The target is the DUF1491 domain-containing protein, from Bacteria.

Target sequence: MIIELKSEILINAGIRAAERNFTNAYVTKRGDSEAGAIFVKVDTLDGYAKLFTRNLKYDLINENDVVEFVNLYPDKKLQNIDIDKRITKEIQIDSDCWIVEIEDKEGRNPFQNLNC

Starting design, an antibody Fv with heavy chain (H:) and light chain (L:), each numbered sequentially from its first residue: VH: EVKLVESGGGLVQPGGSLSLSCAASGFIFRAFAMTWVRQPPGKALEWLALIRSKKEGETTEYSASVKGRFTISRDNSQSILYLQMNALRAEDSATYYCTRAYGKSYALAYWGQGTTLTVSS VL: DIQMTQSPASLSVSVGETVTITCRATKNIGESVAWYQQKQGRSPQLLVYAADLPFDGVPSRFSGSGSGTQFSLRINSLQSEDFGNYYCQHASPTSSTFGGGTKLEIK

This is the structural model for those sequences.
């Protein structure tokens, strides 16, 4: 039986993962606790950032006990302003989404593989 | 992972009725709008109907081509989407896809593999 | 009520080329357009939503643009796995319409 995880549970797990890795992570916008889309910005502190969202294409929860987040721009290097424009548009489309902002010079995302 | 599995397709005579179902898993079903889309062999996609999330009142919309003949419904406790099809015609022959909307954009992010309906005498 | 006119109906191009597929709406629909890829024998896959936002993991060579009544999908540096059918869609909470499709064939 596939376990359906609520968005707020994933957010809380990701924040705890960031704390364990001494990584600054903030919920800058709360969303719907059950099903809000989750966007994670990782500011690499050099004027650029990465943007991640939850990967729902794989059944990793049942086989590997992992909830995966994927980079929305895996083959591009985008400036903070471009990532922020995308985030603003996502909020305008869906006010129920969650936004998390992380600061990490190496672009690491503590949300990337959550054990739940 | 999001999974959508359609069933109930088959052979039906013109004027007949058939009910399709779609078993959904891997997401909180009640929180998302659901949509049926069909595709006749070798032809373009055709949007048919949607049913909104529980939060949005589970209201429905239909394309003109099926309004009055088809009924979309959902069972949120079982995570099943339905399409009741009445007064079937030959032009209703197609592969029918169950789809899930992506948030409030209503773009169709997830698709089942489809179930095939053939209407012939 | 809203019709989506998609062009061209088909294209035959070589790997490495850039293609543009267009879609025109009969009314101003803002940015309420999605683009899909469908390979033969498979279900459609969402590429772009809200006219220009890439969906989960879509390669950067795919990009959408447009607003109002005119929309485009651009595929840069075409790969052999990109052949198939492409559809635009007016996506809205009240109704939806697909374009007629574009068959993309690799020479």
């Amino acid at each position: 039986m596939i376990i359906e995880l609520k968005s707020e549970i994933l957010i809380n797990a990701g924040i705890r993962a960031a704390e364990r890795n001494f990584t600054n992570a903030y919920v800058t916008k709360r969303g719907d606790s059950e099903a809000g889309a989750i966007f994670v910005k990782v500011d690499t502190l050099d004027g650029y950032a990465k943007l991640f969202t939850r990967n729902l294409k794989y059944d990793l929860i049942n086989e590997n006990d992992v909830v995966e987040f994927v980079n929305l721009y895996p083959d591009k290097k985008l400036q903070n302003i471009d990532i922020d424009k995308r985030i603003t548009k996502e909020i305008q489309i869906d006010s129920d989404c969650w936004i998390v902002e992380i600061e990490d010079k190496e672009g690491r995302n503590p949300f990337q593989n959550l054990n739940c | 992972e999001v999974k959508l599995v359609e069933s109930g397709g088959g052979l039906v005579q013109p004027g007949g009725s058939l009910s399709l179902s779609c078993a959904a898993s891997g997401f909180i079903f009640r929180a998302f709008a659901m949509t049926w889309v069909r595709q006749p062999p070798g032809k373009a996609l055709e949007w048919l109907a949607l049913i909104r999330s529980k939060k949005e009142g589970e209201t429905t919309e239909y394309s003109a081509s099926v309004k009055g003949r088809f009924t979309i419904s959902r069972d949120n406790s079982q995570s099943i989407l339905y399409l009741q099809m009445n007064a079937l015609r030959a032009e209703d022959s197609a592969t029918y896809y169950c789809t899930r909307a992506y948030g409030k954009s209503y773009a169709l992010a997830y698709w089942g593999q489809g179930t095939t309906l053939t209407v012939s005498s | 009520d809203i019709q989506m006119t998609q062009s061209p109906a088909s294209l035959s191009v070589s790997v490495g080329e850039t293609v543009t597929i267009t879609c025109r709406a009969t009314k101003n629909i803002g940015e309420s357009v999605a683009w899909y890829q469908q390979k033969q024998g498979r279900s459609p896959q969402l590429l772009v939503y809200a006219a220009d936002l890439p969906f989960d993991g879509v390669p950067s060579r795919f990009s959408g643009s447009g607003s109002g009544t005119q929309f485009s999908l651009r595929i840069n540096s075409l790969q052999s796995e990109d052949f198939g059918n492409y559809y635009c869609q007016h996506a809205s909470p009240t109704s939806s319409t697909f374009g007629g499709g574009t068959k993309l064939e690799i020479k």

Structures and binding effects alike were computed with a model, not measured in the laboratory.

## Trial 1: L:Tyr49→His

The L:Tyr49→His mutant underperformed the starting design in silico by a wide margin, so the starting design remained the running best. L:Tyr49 is a framework residue beside CDR-L2. In the starting design it hydrogen-bonded to target Arg86 and Glu90, two helix residues, and packed against Glu90. With His there, the model could not place the contact confidently. A likely reason is that His is smaller than Tyr and lacks its phenol hydroxyl.

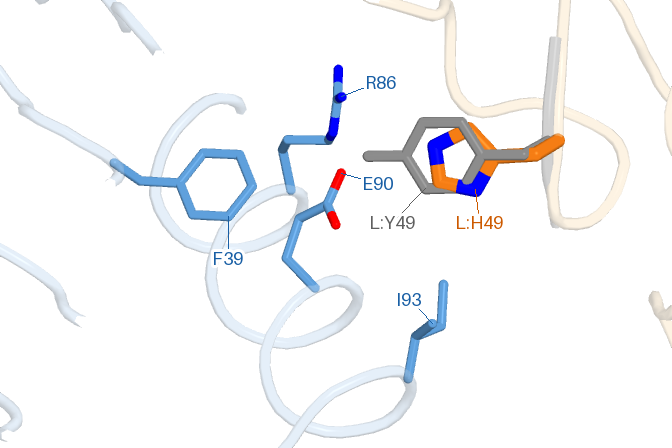
L:Tyr49→His near target Phe39, Arg86, Glu90 and Ile93, with the old side chain in gray, the new one in orange and the target's residues in blue. Only one of the repeated predictions is pictured each time, with dashes for its possible hydrogen bonds; the discussion ignores those that don't recur across predictions.

## Trial 2: H:Lys104→Ser + L:Pro54→Glu

Predicted affinity fell sharply for the H:Lys104→Ser + L:Pro54→Glu mutant, and the running best did not change. H:Lys104, in CDR-H3, had formed a salt bridge with target Asp96 and packed on Asp94. L:Pro54, in CDR-L2, had packed on target Tyr73 and hydrogen-bonded to Arg86 through its backbone. Neither replacement was placed with confidence. Ser carries no charge to pair with Asp96, which probably hurt, but the two changes were not separated.

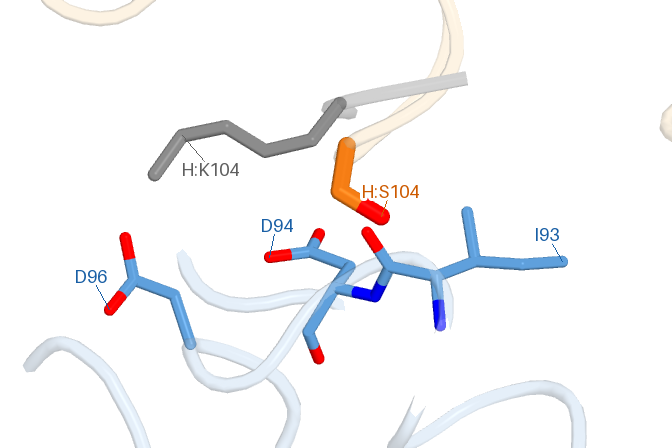
H:Lys104→Ser, laid onto the earlier design's pose, with target Ile93, Asp94 and Asp96.

## Trial 3: L:Tyr49→Leu + L:Asp52→Glu

The L:Tyr49→Leu + L:Asp52→Glu mutant was predicted to destabilize the complex strongly, and it was set aside. Leu cannot make the hydrogen bonds that L:Tyr49 made to target Arg86 and Glu90. L:Asp52, in CDR-L2, had formed a salt bridge with target Lys89. Glu keeps the negative charge but is longer, and the model gave no reliable placement for either new side chain. The loss of Tyr's polar group is a plausible cause, though the share of each change is unknown.

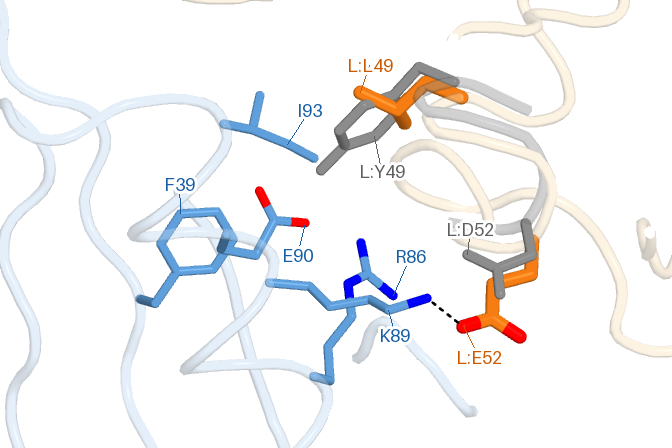
L:Tyr49→Leu and L:Asp52→Glu near target Phe39, Arg86, Lys89, Glu90 and Ile93.

## Trial 4: L:Tyr49→Phe

For the L:Tyr49→Phe mutant, computed binding went down by a large amount, and the running best stood. This single change is informative because Phe keeps the aromatic ring of Tyr and removes only the hydroxyl. Without that group, the side chain cannot hydrogen-bond to target Arg86 and Glu90, and the model was no longer sure of the contact. The inference is that the ring alone is not enough here.

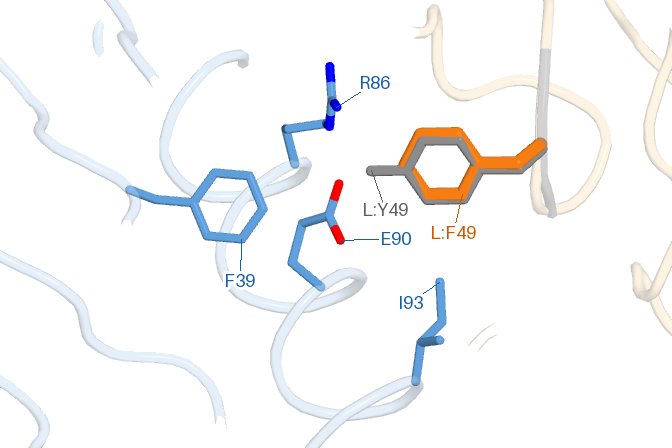
L:Tyr49→Phe, laid onto the earlier design's pose, with target Phe39, Arg86, Glu90 and Ile93.

## Trial 5: H:Gly103→His + L:Leu53→Lys

The H:Gly103→His + L:Leu53→Lys mutant fell far behind the running best in predicted affinity and was not kept. H:Gly103, in CDR-H3, had made only a slight contact with target Asp94. L:Leu53, in CDR-L2, had packed on target Arg86 and Lys89. Both new side chains lacked a trustworthy placement. Lys would bring a positive charge to two positively charged target residues, so repulsion may have contributed. The effect of His cannot be told apart from it.

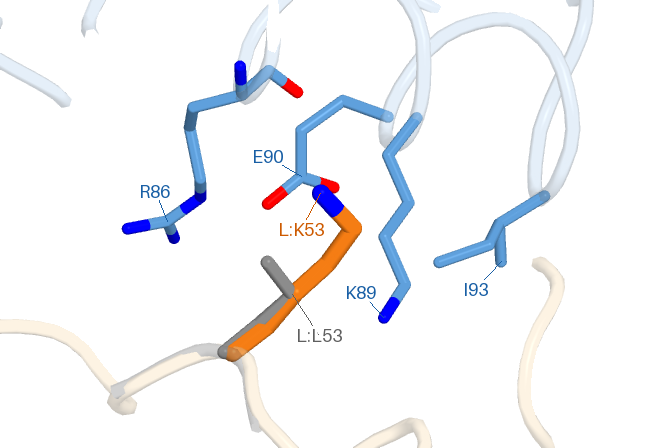
L:Leu53→Lys, laid onto the earlier design's pose, with target Arg86, Lys89, Glu90 and Ile93.

## Trial 6: H:Ser105→Asp + H:Tyr110→Trp

The H:Ser105→Asp + H:Tyr110→Trp mutant underperformed in silico, by a clear but not extreme margin, and the running best was retained. Both positions are in CDR-H3. H:Ser105 had lightly touched target Ile93, and H:Tyr110 had packed on target Leu56; neither replacement held a lasting contact. Packing also disappeared between H:Val2 and Leu56, H:Ile28 and Lys6, and H:Lys104 and Asp94, while L:Tyr49 gained packing on Ile93. Placing a charged Asp by nonpolar Ile93 may have been unfavorable, but the pair was tested only together.

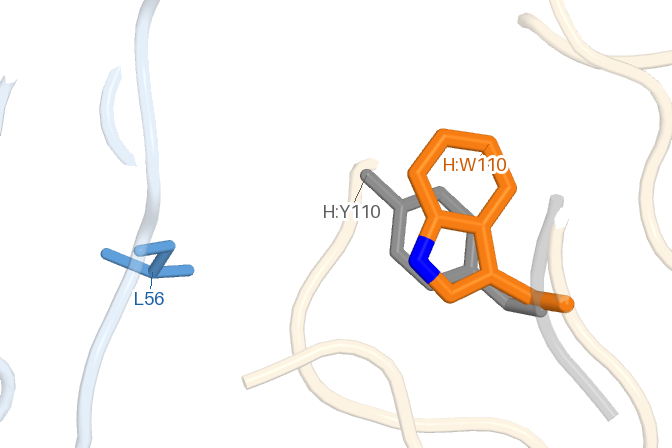
H:Tyr110→Trp near target Leu56.

## Trial 7: H:Tyr102→Phe + L:Phe55→Leu

The H:Tyr102→Phe + L:Phe55→Leu mutant was predicted to destabilize the complex by a large margin, leaving the running best in place. H:Tyr102, in CDR-H3, had made light contacts with target Phe39 and Thr53. L:Phe55, in CDR-L2, had lightly contacted Lys57 and Leu72. The first change removed a hydroxyl and the second an aromatic ring, and the model was unsure where either new side chain sat. Such slight starting contacts do not explain so large a drop.

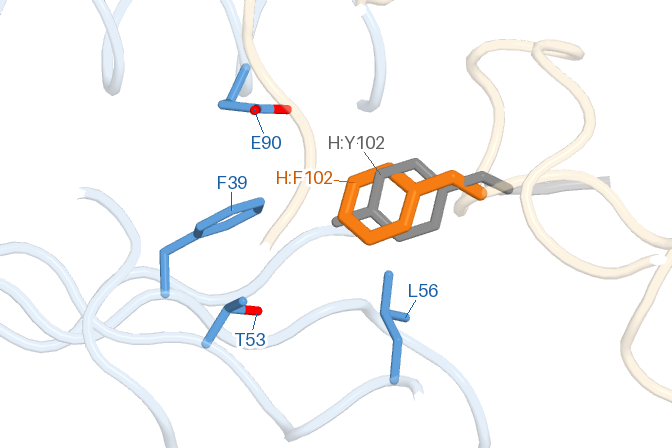
H:Tyr102→Phe near target Phe39, Thr53, Leu56 and Glu90.

## Trial 8: H:Gly103→Asn

Predicted affinity rose for the H:Gly103→Asn mutant, which became the new running best. Gly, which has no side chain beyond hydrogen, had only grazed target Asp94. Asn made light contacts with Glu90, Ile93 and Asp94, at the end of the target's helix and the start of the next loop. Packing of L:Ser60 on Lys76 was lost. A small, polar, uncharged side chain probably suits this mixed surface, although the new contacts were modest.

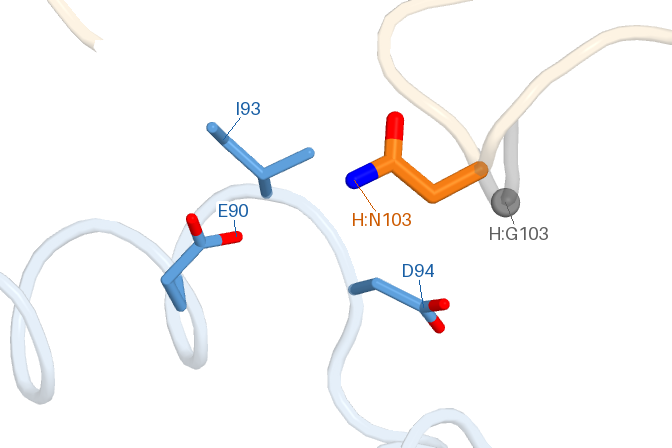
H:Gly103→Asn near target Glu90, Ile93 and Asp94.

## Trial 9: H:Lys55→Arg

The H:Lys55→Arg mutant left computed binding about where it was, so the running best, with H:Lys55, was kept. In that design H:Lys55, in CDR-H2, formed a salt bridge with target Asp96. Arg paired with both Asp32 and Asp96, but packing was lost between H:Tyr110 and Leu56 and between L:Ser60 and Asp75. Both side chains are positively charged, which probably explains why the swap was tolerated; the extra salt bridge brought no net predicted benefit.

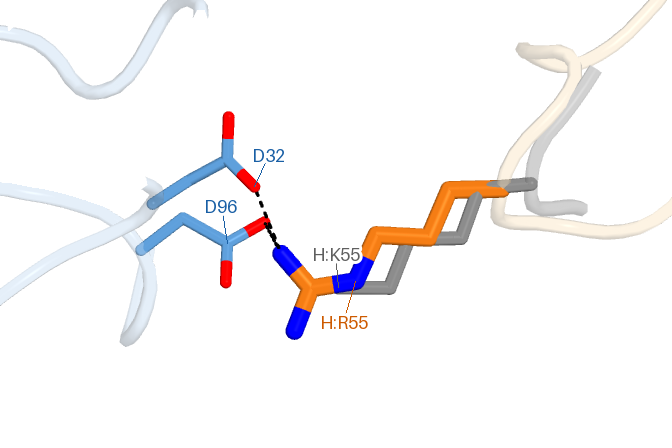
H:Lys55→Arg near target Asp32 and Asp96.

## Trial 10: H:Phe27→Trp + H:Tyr110→Leu

The H:Phe27→Trp + H:Tyr110→Leu mutant outperformed the running best in silico and replaced it. At position 27, in CDR-H1, both the old and the new aromatic side chain only brushed target Glu4. H:Tyr110 had packed on target Leu56; Leu kept no lasting contact, but H:Tyr102 now packed on Leu56 instead. That nonpolar residue therefore still had an aromatic partner, which may have offset the loss. Which change brought the gain is unresolved.

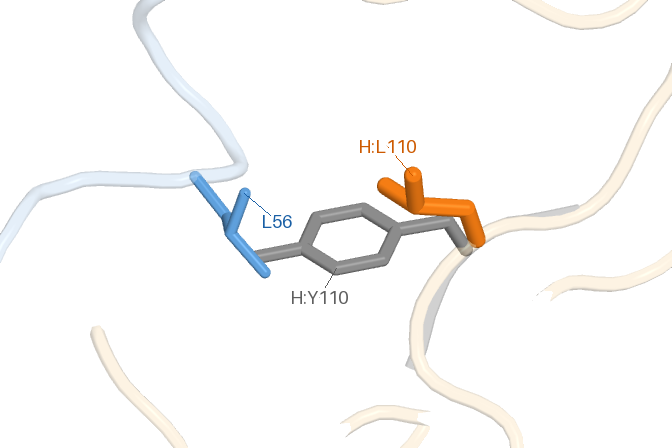
H:Tyr110→Leu near target Leu56.

## Trial 11: L:Tyr49→Trp + L:Pro54→Ala

Computed binding went down steeply for the L:Tyr49→Trp + L:Pro54→Ala mutant, and the running best was unchanged. Trp is aromatic but bulkier than Tyr and has no hydroxyl, while Ala is smaller than Pro. The model lost confidence in both positions, which had contacted target Arg86 and Glu90 (L:Tyr49) and Tyr73 and Arg86 (L:Pro54). The result fits a need for Tyr's hydroxyl at position 49, but the change at L:Pro54 could also have contributed.

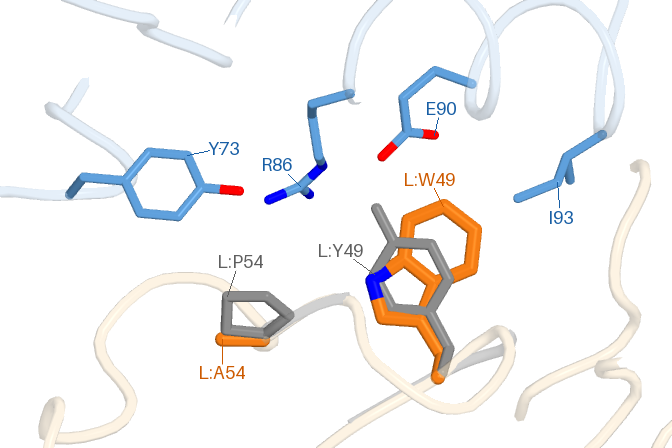
L:Tyr49→Trp and L:Pro54→Ala, laid onto the earlier design's pose, with target Tyr73, Arg86, Glu90 and Ile93.

## Trial 12: H:Gly26→Ala + H:Ile28→Pro

The H:Gly26→Ala + H:Ile28→Pro mutant showed essentially no change in predicted affinity and was not carried forward. Both positions are in CDR-H1. H:Gly26 had lightly touched target Ile2, and Ala lightly touched Ile3. H:Ile28 had packed on Lys6 and Glu34, whereas Pro made only slight contacts with Glu4 and Glu34. Elsewhere, H:Arg30 came near the like-charged Lys6, and L:Ala50 gained packing on Ile93. These gains and losses may have balanced out.

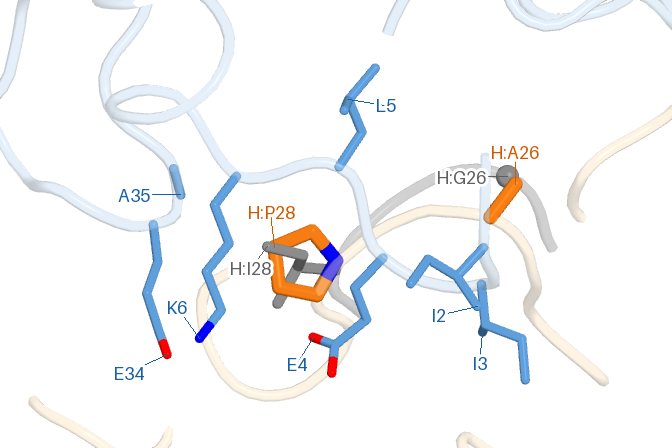
H:Gly26→Ala and H:Ile28→Pro near target Ile2, Ile3, Glu4, Leu5, Lys6, Glu34 and Ala35.

## Trial 13: L:Asp52→Trp + L:Leu53→Tyr

The L:Asp52→Trp + L:Leu53→Tyr mutant was predicted to destabilize the complex severely, so the running best stayed. L:Asp52 had formed a salt bridge with target Lys89, and L:Leu53 had packed on Arg86 and Lys89. Neither aromatic replacement was confidently placed. Trp has no negative charge to offer Lys89, a probable cost, though the larger, more polar Tyr at position 53 may have added to it.

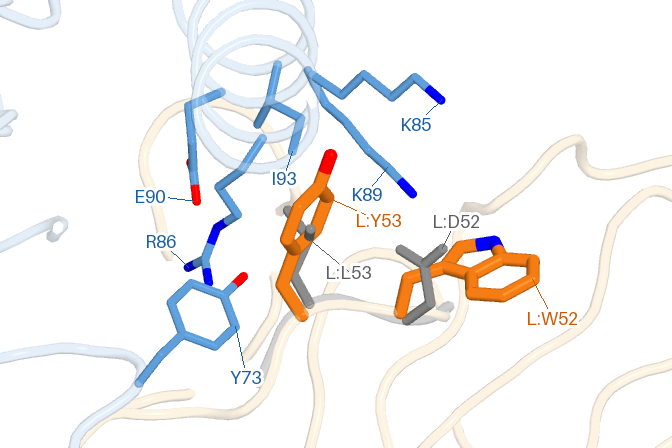
L:Asp52→Trp and L:Leu53→Tyr, laid onto the earlier design's pose, with target Tyr73, Lys85, Arg86, Lys89, Glu90 and Ile93.

## Trial 14: H:Lys55→Tyr + H:Ser105→Tyr

The H:Lys55→Tyr + H:Ser105→Tyr mutant greatly underperformed in silico, and it was dropped. In the running best, H:Lys55 formed salt bridges with target Asp32 and Asp96, and H:Ser105 grazed Ile93. The model could not settle either Tyr. Losing the positive charge opposite two aspartates is a likely contributor, since Arg, which keeps that charge, had been tolerated at position 55. The much larger side chain at position 105 remains a second possible cause.

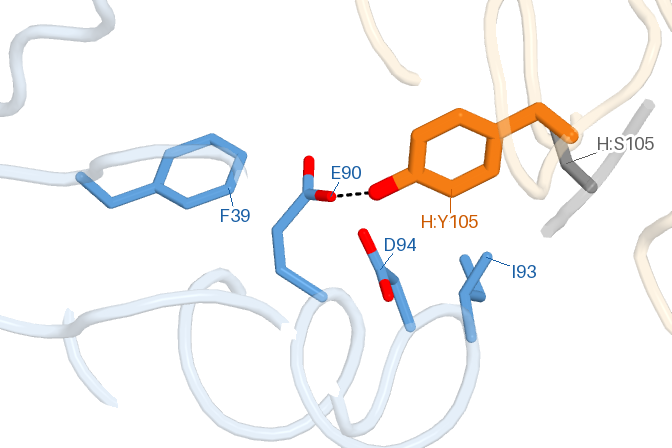
H:Ser105→Tyr near target Phe39, Glu90, Ile93 and Asp94.

## Trial 15: H:Trp27→Arg + L:Asp56→Ala

The H:Trp27→Arg + L:Asp56→Ala mutant was predicted to stabilize the complex relative to the running best, and it took that place. H:Trp27 had only brushed target Glu4, and Arg made no lasting contact. L:Asp56, in CDR-L2, had packed on Asn55 and Val70, with its side chain hydrogen-bonded to the backbone of Leu56; Ala kept only slight contacts nearby. In CDR-H1, H:Phe32 gained packing on Glu4, as did the framework residue H:Val2, while H:Ile28 lost its packing on Lys6. The direct contacts do not explain the gain, and the two changes were not separated.

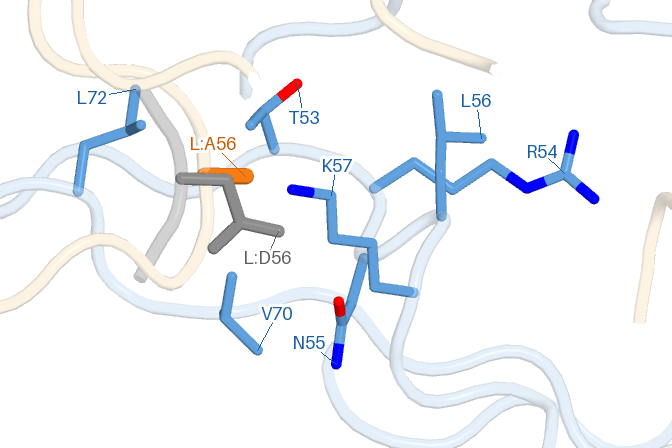
L:Asp56→Ala near target Thr53, Arg54, Asn55, Leu56, Lys57, Val70 and Leu72.

## The final design

The mutant from trial 15 was the best overall, with a large predicted improvement over the starting design. It combines H:Phe27→Arg, H:Gly103→Asn, H:Tyr110→Leu and L:Asp56→Ala.

Final design: VH: EVKLVESGGGLVQPGGSLSLSCAASGRIFRAFAMTWVRQPPGKALEWLALIRSKKEGETTEYSASVKGRFTISRDNSQSILYLQMNALRAEDSATYYCTRAYNKSYALALWGQGTTLTVSS VL: DIQMTQSPASLSVSVGETVTITCRATKNIGESVAWYQQKQGRSPQLLVYAADLPFAGVPSRFSGSGSGTQFSLRINSLQSEDFGNYYCQHASPTSSTFGGGTKLEIK

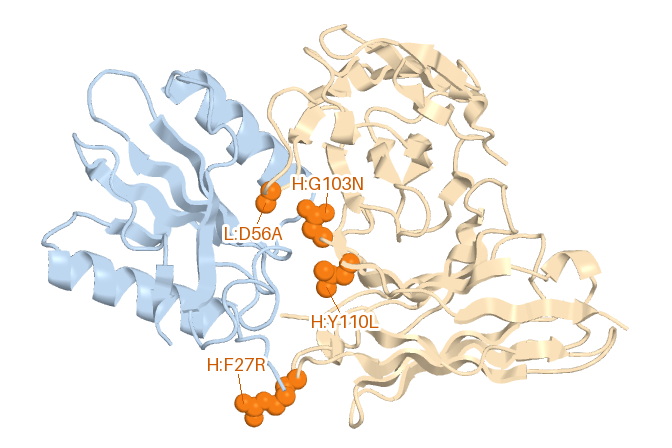
The whole final complex, with the target in pale blue, the binder in pale orange and the side chains that differ from the start as orange spheres.

## What this target wants from a binder

The predictions favor a binder that matches the target's charges. Around target Asp32, Asp94 and Asp96, they favor positive side chains at H:55 and H:104. Lys and Arg scored alike at H:55, while the uncharged replacements at both positions came with large predicted losses, always alongside a second change. Opposite target Lys89, a negative residue at L:52 looks suitable, and Asp is the safest choice; Glu failed only in company with a change at L:49.

The clearest requirement is Tyr at L:49, facing target Arg86 and Glu90. His and Phe each failed alone, and Leu and Trp failed in pairs. Next to it, the predictions favor keeping Leu at L:53 and Pro at L:54, though neither was tested alone.

At H:103, a small polar Asn is favored over Gly. H:Tyr102 is worth keeping for its packing on target Leu56, while H:110 can be Leu. The tip of CDR-H1 appears tolerant: changes at H:26, H:27 and H:28 never came with a predicted loss. The designs to avoid, by these predictions, are those that remove the hydroxyl at L:49, place a positive charge at L:53 or give up the positive charges facing the aspartates.